Scientist: How does a nanobody grip a site where greasy methionines in loops lie beside an acidic side chain and a positively charged helix? The target is a TRASH transcription regulator C-terminal archaeal domain-containing protein from Planctomycetota.

Target sequence: MPPQAVAQQQTMTHQPAVASSGGVINHKLCPVMGEPLGSMGDPVPVTVGGETLFVCCRGCVKKVKADPAKYFAIARNE

Starting nanobody: QVQLQESGGGLVQAGGSLRLSCAASGTTSSNYYWGWYRQAPGKQREWVAGINFDGRPYYADFVKGRFTISRDNAKNTVFLQMNSLKPEDTAVYYCNRRNPYEDYDTIPWGKGTQVTVSS

Colleague: It has to cover the nonpolar surface without stranding charges or backbone groups. All structures and binding outcomes here are computed predictions, not measurements. Numbering is sequential along each chain, with no antibody scheme.

Scientist: The first trial is P100Q in CDR3. Pro100 rests on target Met40, and its backbone hydrogen-bonds with target Arg58 and Gly59. Does the edit weaken or strengthen the association?

Colleague: It strengthens it in the prediction, so we keep it. Gln100 retains those bonds and adds one to the Met40 backbone, which its amide can supply and proline cannot. Binder Phe53 also reaches Met40.

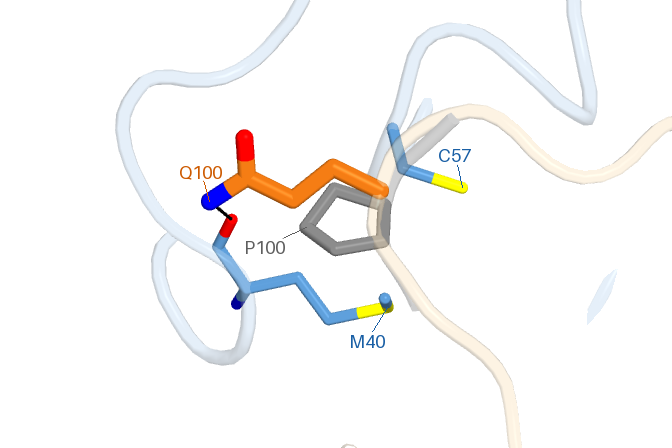
P100Q near target Met40 and Cys57, with the old side chain gray, the new one orange and target residues blue. Throughout, dashed lines are the polar contacts of just the one model drawn; some don't hold up in repeat predictions, and the text doesn't count them.

Scientist: Next door, Asn99 only grazes target Met40. How does N99I affect the favourability of binding?

Colleague: Predicted favourability goes down. Isoleucine gets no better purchase, while binder Phe53 loses Met40 and binder Tyr58 loses target Pro36. The cost may lie in loop shape.

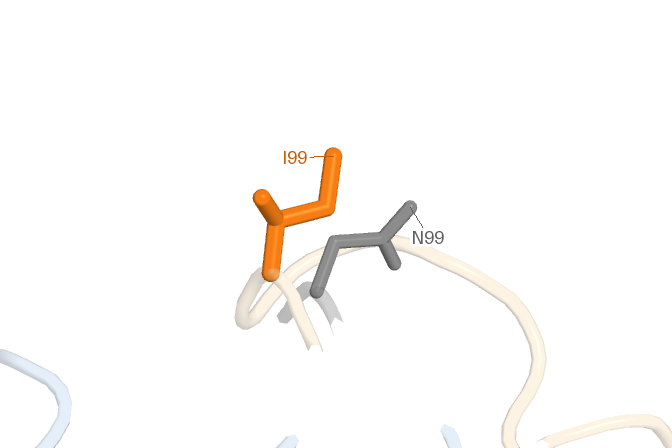
N99I, with no target residue close enough to draw.

Scientist: Take Y58W in CDR2 with Y104I and I107V in CDR3. Tyr58 lies against target Pro36 and Ser39, Tyr104 against target Val32, Met33 and Lys63, and Ile107 against Met33. How would binding shift?

Colleague: It is predicted to strengthen, and all three edits carry forward. The broader Trp58 adds target Gly38. Ile104 gives up Val32 but keeps Met33, Lys63 and a backbone bond to target Gly59, while Val107 loses contact. No single edit can claim the gain.

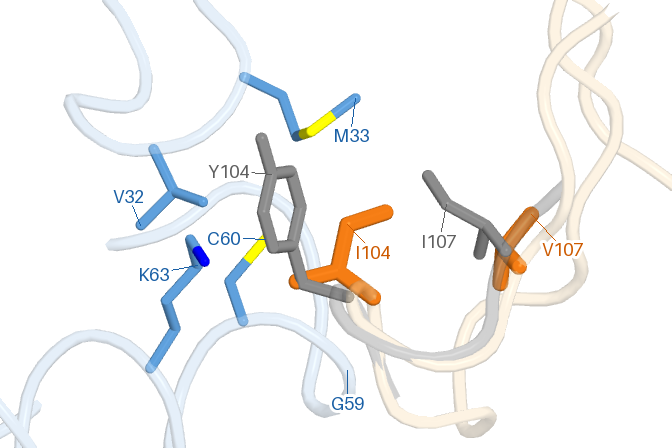
Y104I and I107V, with target Val32, Met33, Gly59, Cys60 and Lys63.

Scientist: Now F53Y and D54S in CDR2, plus T106Y in CDR3. Of the old residues, only Phe53 has a lasting contact, with target Met40. Should I expect a boost?

Colleague: No, expect about the same binding, so none is kept. The new side chains stay clear of the target. Binder Tyr33 picks up target Ser39, and binder Asp103 loses its salt bridge to target Lys62, so these contacts seem either minor or offsetting.

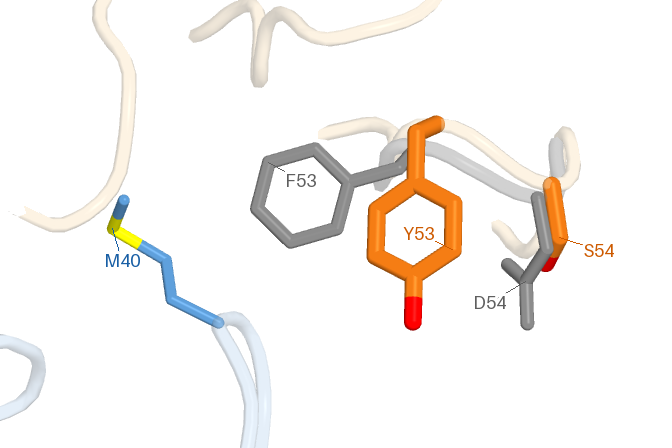
F53Y and D54S, with target Met40.

Scientist: Ile104 sits against target Met33 and Lys63. Would I104Q loosen the hold?

Colleague: Yes, the modelled hold loosens greatly. Gln104 touches target Met33, Gly59 and Cys60 and keeps the backbone bond, but leaves Lys63. Its amide probably sheds water without finding a partner, in a spot that suits hydrocarbon.

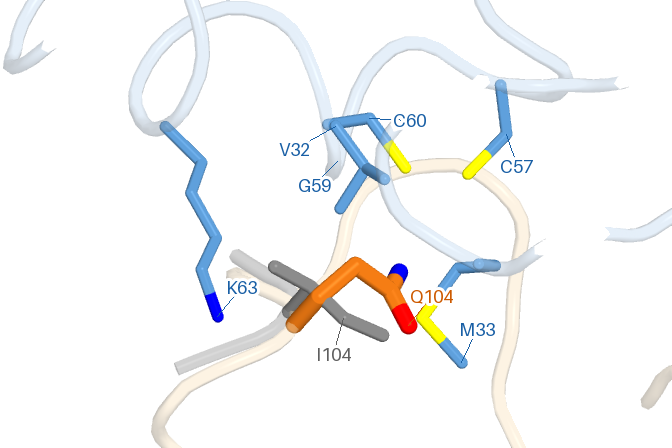
I104Q amid target Val32, Met33, Cys57, Gly59, Cys60 and Lys63.

Scientist: Asp54 has no lasting contact. Does D54S alone bind more tightly than the best design so far?

Colleague: No, predicted binding is essentially unchanged, and Asp54 stays. Serine also misses the target, so this charge seems to matter little.

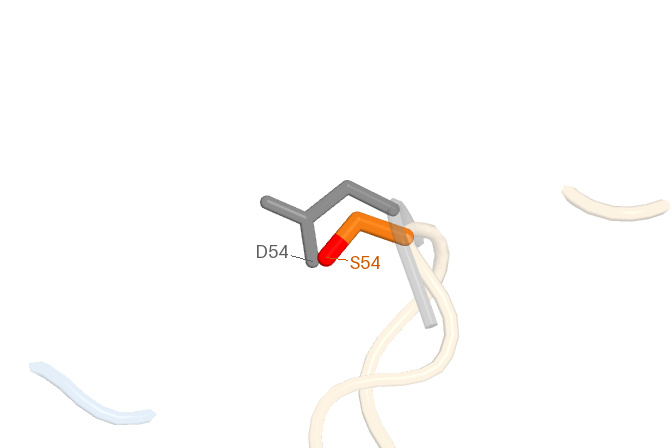
D54S, with no target residue within drawing range.

Scientist: In CDR3, Asp105 forms a salt bridge with target Lys63. Does D105R weaken or strengthen the association?

Colleague: The model says it weakens it. Arg105 lies against target Lys62 and Lys63, but the bridge is gone, as is binder Asp103's to Lys62. Like charges probably repel, and binder Ile104's added contact with target Gly59 doesn't compensate.

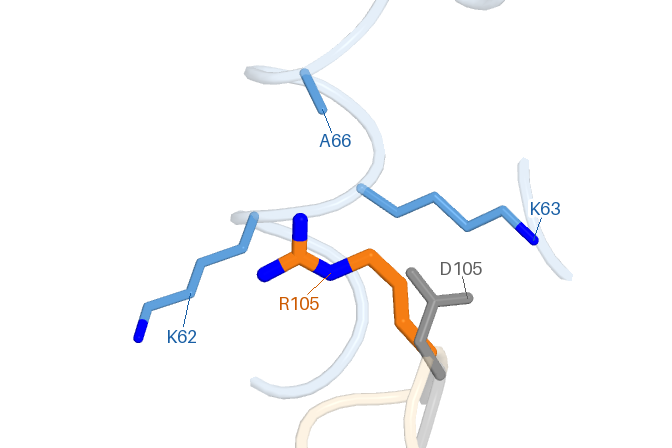
D105R beside target Lys62, Lys63 and Ala66.

Scientist: Thr106 doesn't engage the target. How does T106Y alone affect favourability?

Colleague: Computed favourability is about the same, so it isn't adopted. The ring finds no partner. Binder Asp103 again loses target Lys62, suggesting that bridge is dispensable.

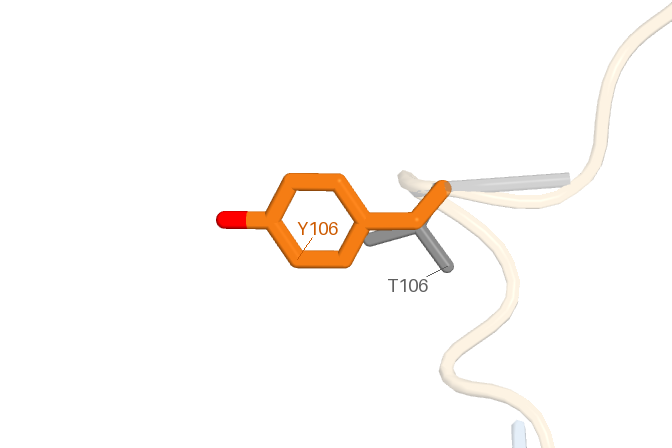
T106Y, with no target residue near enough to show.

Scientist: Consider R98Y, Q100Y and D105S, all in CDR3. Arg98 touches target Met33 and Met40 and pairs with target Glu35. Gln100 bonds through its backbone to target Arg58 and Gly59, and Asp105 pairs with target Lys63. How would binding shift?

Colleague: It would likely weaken. Tyr98 keeps the methionines and hydrogen-bonds to Glu35, while Tyr100 spreads over target Met40, Gly41, Cys57 and Arg58 and bonds to the target's Asp42 backbone. But both salt bridges go, along with binder Tyr37's hydrogen bond to Glu35. Extra packing apparently cannot replace them.

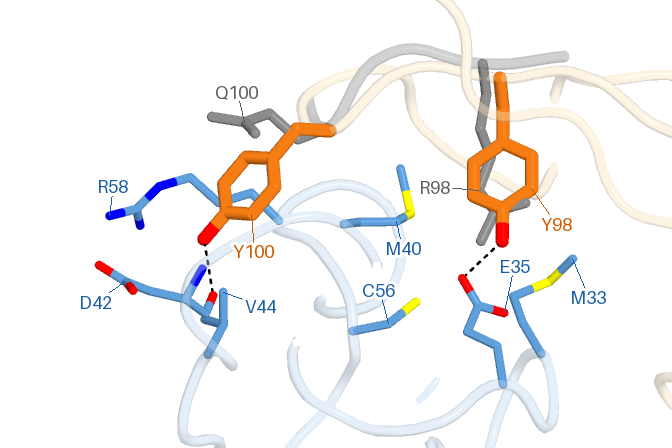
Q100Y and R98Y, with target Met33, Glu35, Met40, Asp42, Val44, Cys56 and Arg58.

Scientist: What about N31V in CDR1 with D54S and T106Y? None of the old residues holds on to the target. Should I expect a boost?

Colleague: Yes, a boost is predicted, and this becomes the best design so far. The new residues make no lasting contact either, but binder Tyr32 now meets target Met40, while binder Trp58 loses target Gly38. The other two edits were neutral singly, so N31V may be repositioning CDR1, though no trial isolates it.

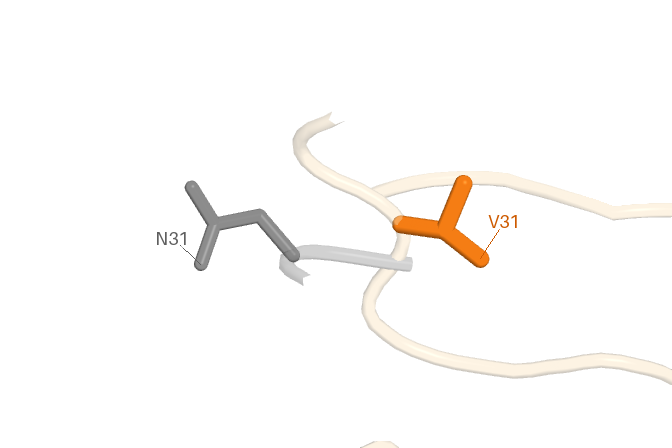
N31V, with no target residue close enough to appear.

Scientist: Next come Y33H in CDR1, W58Y and D105E. Tyr33 covers target Glu35 and Met40, Trp58 covers target Pro36 and Ser39, and Asp105 pairs with target Lys63. Would the hold loosen?

Colleague: Yes, it is predicted to loosen. His33 keeps only Met40, Tyr58 preserves tryptophan's contacts, and Glu105 merely brushes Lys63, so charge alone may not suffice. Binder Tyr32's contact with Met40 also goes, as do hydrogen bonds from binder Tyr37 to Glu35 and binder Gln100 to Met40.

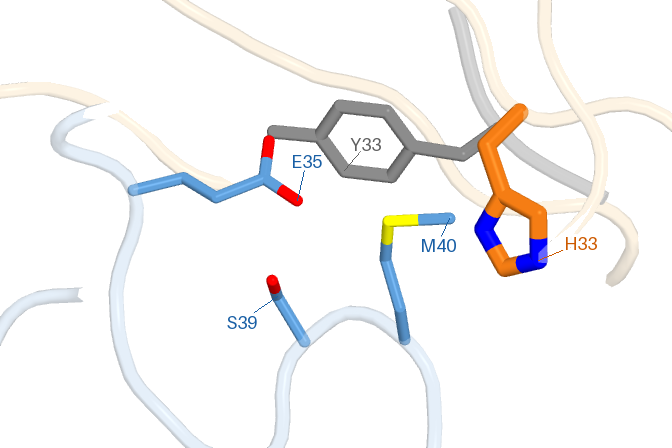
Y33H beside target Glu35, Ser39 and Met40.

Scientist: Combine Y33H with D103S and I104S. Tyr33 covers target Glu35 and Met40, Asp103 skims target Gly59 and Lys62, and Ile104 meets target Met33 and Lys63. Is binding tighter?

Colleague: No, modelled binding is far weaker. His33 loses Glu35, Ser103 stays marginal, and Ser104 only grazes Gly59. Binder Trp58 also slips off target Pro36. Losing the nonpolar side chain at 104 is a plausible cause, echoing I104Q, though the edits come together.

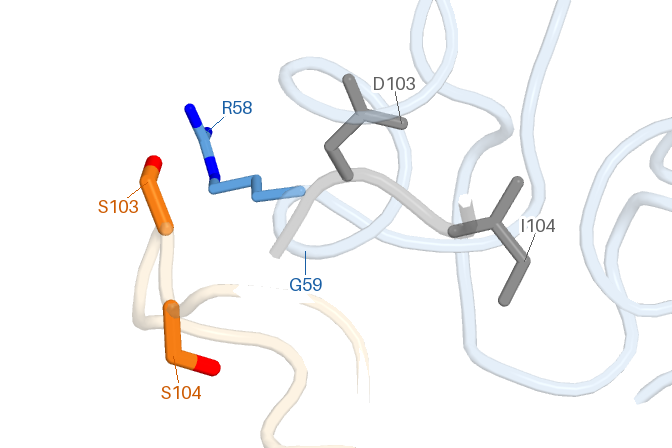
I104S and D103S near target Arg58 and Gly59, with the old binder laid onto the new pose.

Scientist: Then W58F, Y101L and D105Q. Trp58 touches target Pro36 and Ser39, Tyr101 in CDR3 leans on target Arg58, and Asp105 pairs with target Lys63. Weaker or stronger association?

Colleague: Weaker, by prediction. Phe58 and Leu101 keep the same partners, but neutral Gln105 loses Lys63, and binder Tyr32 leaves target Met40. The missing salt bridge is a suspect, though smaller side chains may contribute.

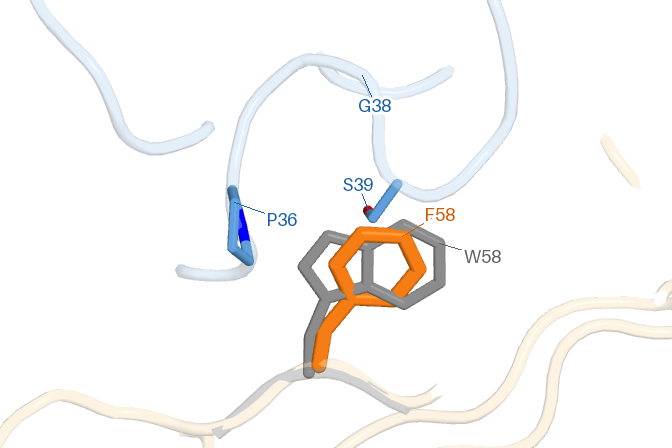
W58F against target Pro36, Gly38 and Ser39.

Scientist: How do Y33F, N99H and Y101D affect favourability? Tyr33 contacts target Glu35 and Met40, Asn99 brushes Met40, and Tyr101 lies along target Arg58.

Colleague: It goes down in the model, although Asp101 forms a salt bridge with Arg58. His99 remains peripheral, Phe33 loses Glu35, and binder Tyr32 loses Met40. An exposed ion pair may be poor compensation for lost aromatic contacts.

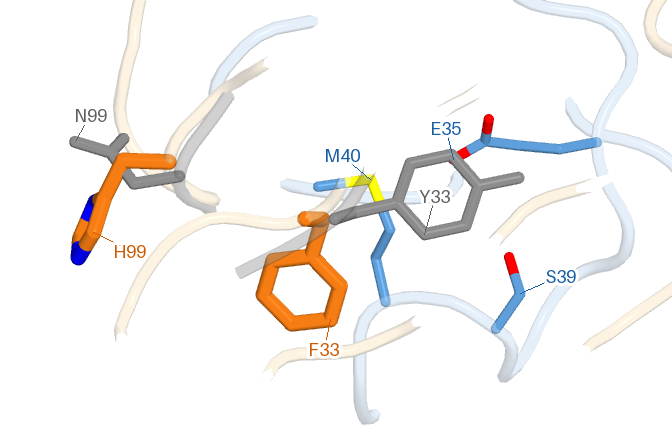
Y33F and N99H, with target Glu35, Ser39 and Met40.

Scientist: Suppose Y32F, Y33G and R98N. All three old residues touch target Met40, Tyr33 and Arg98 also engage target Glu35, and Arg98 reaches target Met33. How would binding shift?

Colleague: It would likely weaken a great deal. No reliable bound arrangement emerges, so the new contacts are unknown. Removing a ring and a positive charge could leave Met40 and Glu35 poorly covered.

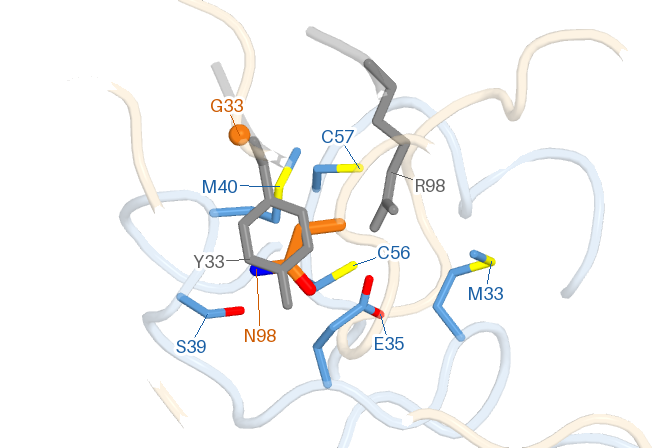
R98N and Y33G laid onto the earlier design's pose, with target Met33, Glu35, Ser39, Met40, Cys56 and Cys57.

Scientist: Gln100 hydrogen-bonds to the backbones of target Met40 and Arg58. Should I expect a boost from Q100P?

Colleague: No, expect a decline. Proline rests on Met40 and makes backbone bonds with Arg58 and target Gly59, but loses the Met40 hydrogen bond. Binder Tyr32 also leaves Met40, and binder Tyr33 leaves target Glu35. This mirrors the first trial and supports a role for the amide.

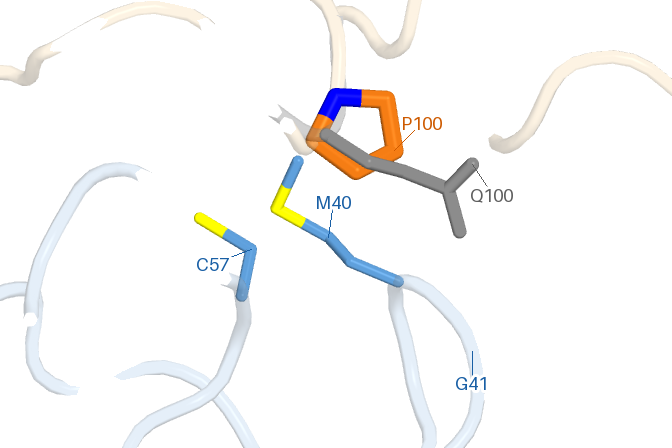
Q100P near target Met40, Gly41 and Cys57.

Scientist: Would Y33I, R98K and Y101R loosen the hold? Tyr33 and Arg98 share target Glu35 and Met40, and Tyr101 touches target Arg58.

Colleague: Yes, the predicted hold is far looser, with the complex too uncertain to read contacts from. Lysine lacks arginine's broad hydrogen-bonding head, and Arg101 might repel Arg58, but these are only inferences.

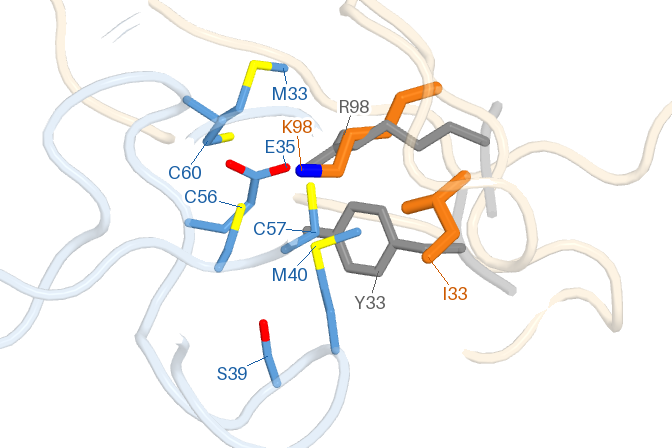
R98K and Y33I, with target Met33, Glu35, Ser39, Met40, Cys56, Cys57 and Cys60.

Scientist: Tyr32 rests against target Met40. Does Y32F alone bind more tightly than the best design so far?

Colleague: No, computed binding is weaker. Phe32 loses contact, binder Tyr33 leaves target Glu35, and binder Gln100 loses its bond to Met40. The hydroxyl may help organize the loops, though the contacts don't show how.

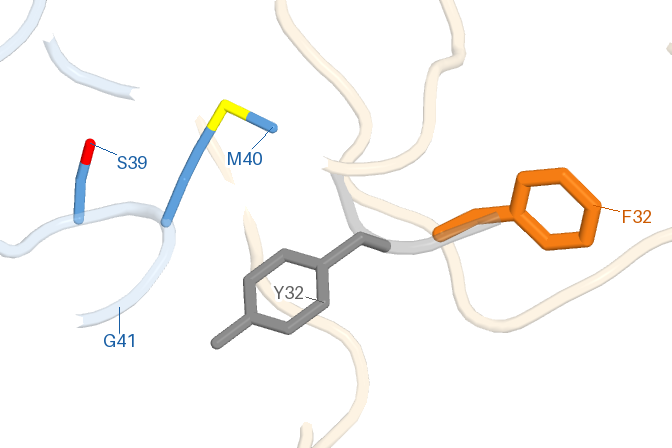
Y32F near target Ser39, Met40 and Gly41.

Scientist: Take Y33M, R98K and Y101K. Again, Tyr33 and Arg98 engage target Glu35 and Met40, and Tyr101 meets target Arg58. Do they weaken or strengthen the association?

Colleague: They weaken it sharply in the prediction, and no trustworthy placement results. Flexible chains may substitute poorly for flat groups, and Lys101 could repel Arg58. Blame can't be assigned to one edit.

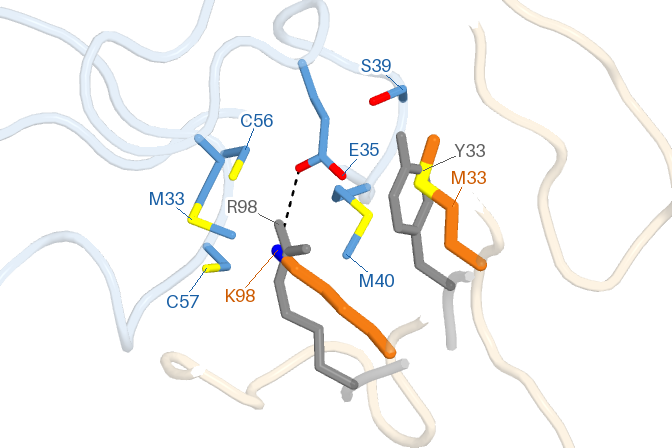
R98K and Y33M, with target Met33, Glu35, Ser39, Met40, Cys56 and Cys57.

Scientist: Which design is best overall?

Colleague: The one from the tenth trial, carrying N31V, D54S, Y58W, P100Q, Y104I, T106Y and I107V. Its modelled interface is confident, and its predicted binding is far better than at the start.

Final sequence: QVQLQESGGGLVQAGGSLRLSCAASGTTSSVYYWGWYRQAPGKQREWVAGINFSGRPWYADFVKGRFTISRDNAKNTVFLQMNSLKPEDTAVYYCNRRNQYEDIDYVPWGKGTQVTVSS

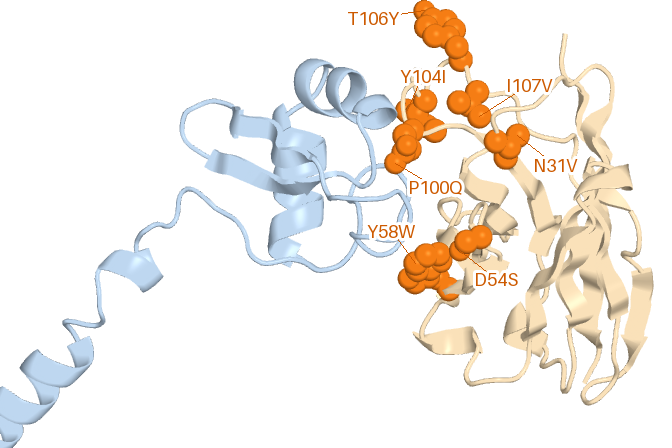
The whole final complex, with the target pale blue, the binder pale orange and side chains that differ from the start as orange spheres.

Scientist: So what does this target want from a binder?

Colleague: The predictions favor a nonpolar side chain at binder position 104 against target Met33, which the framework's Tyr37 and Trp109 also cover. Around target Met40, they favor binder Tyr32, Tyr33 and Gln100, whose amide can bond to the backbone. Binder Arg98 spans both methionines and pairs with target Glu35, while binder Trp47 and Trp58 cover target Pro36. On the helix, they favor binder Tyr101 against target Arg58 and binder Asp105 opposite target Lys63.

The support for positions 33, 58, 98 and 101 comes only from combined edits, and the framework is untested. Binder positions 54 and 106 look tolerant. The predictions argue against polar residues at 104, positive charge facing the helix, isoleucine at 99, proline at 100 and removing Tyr32's hydroxyl.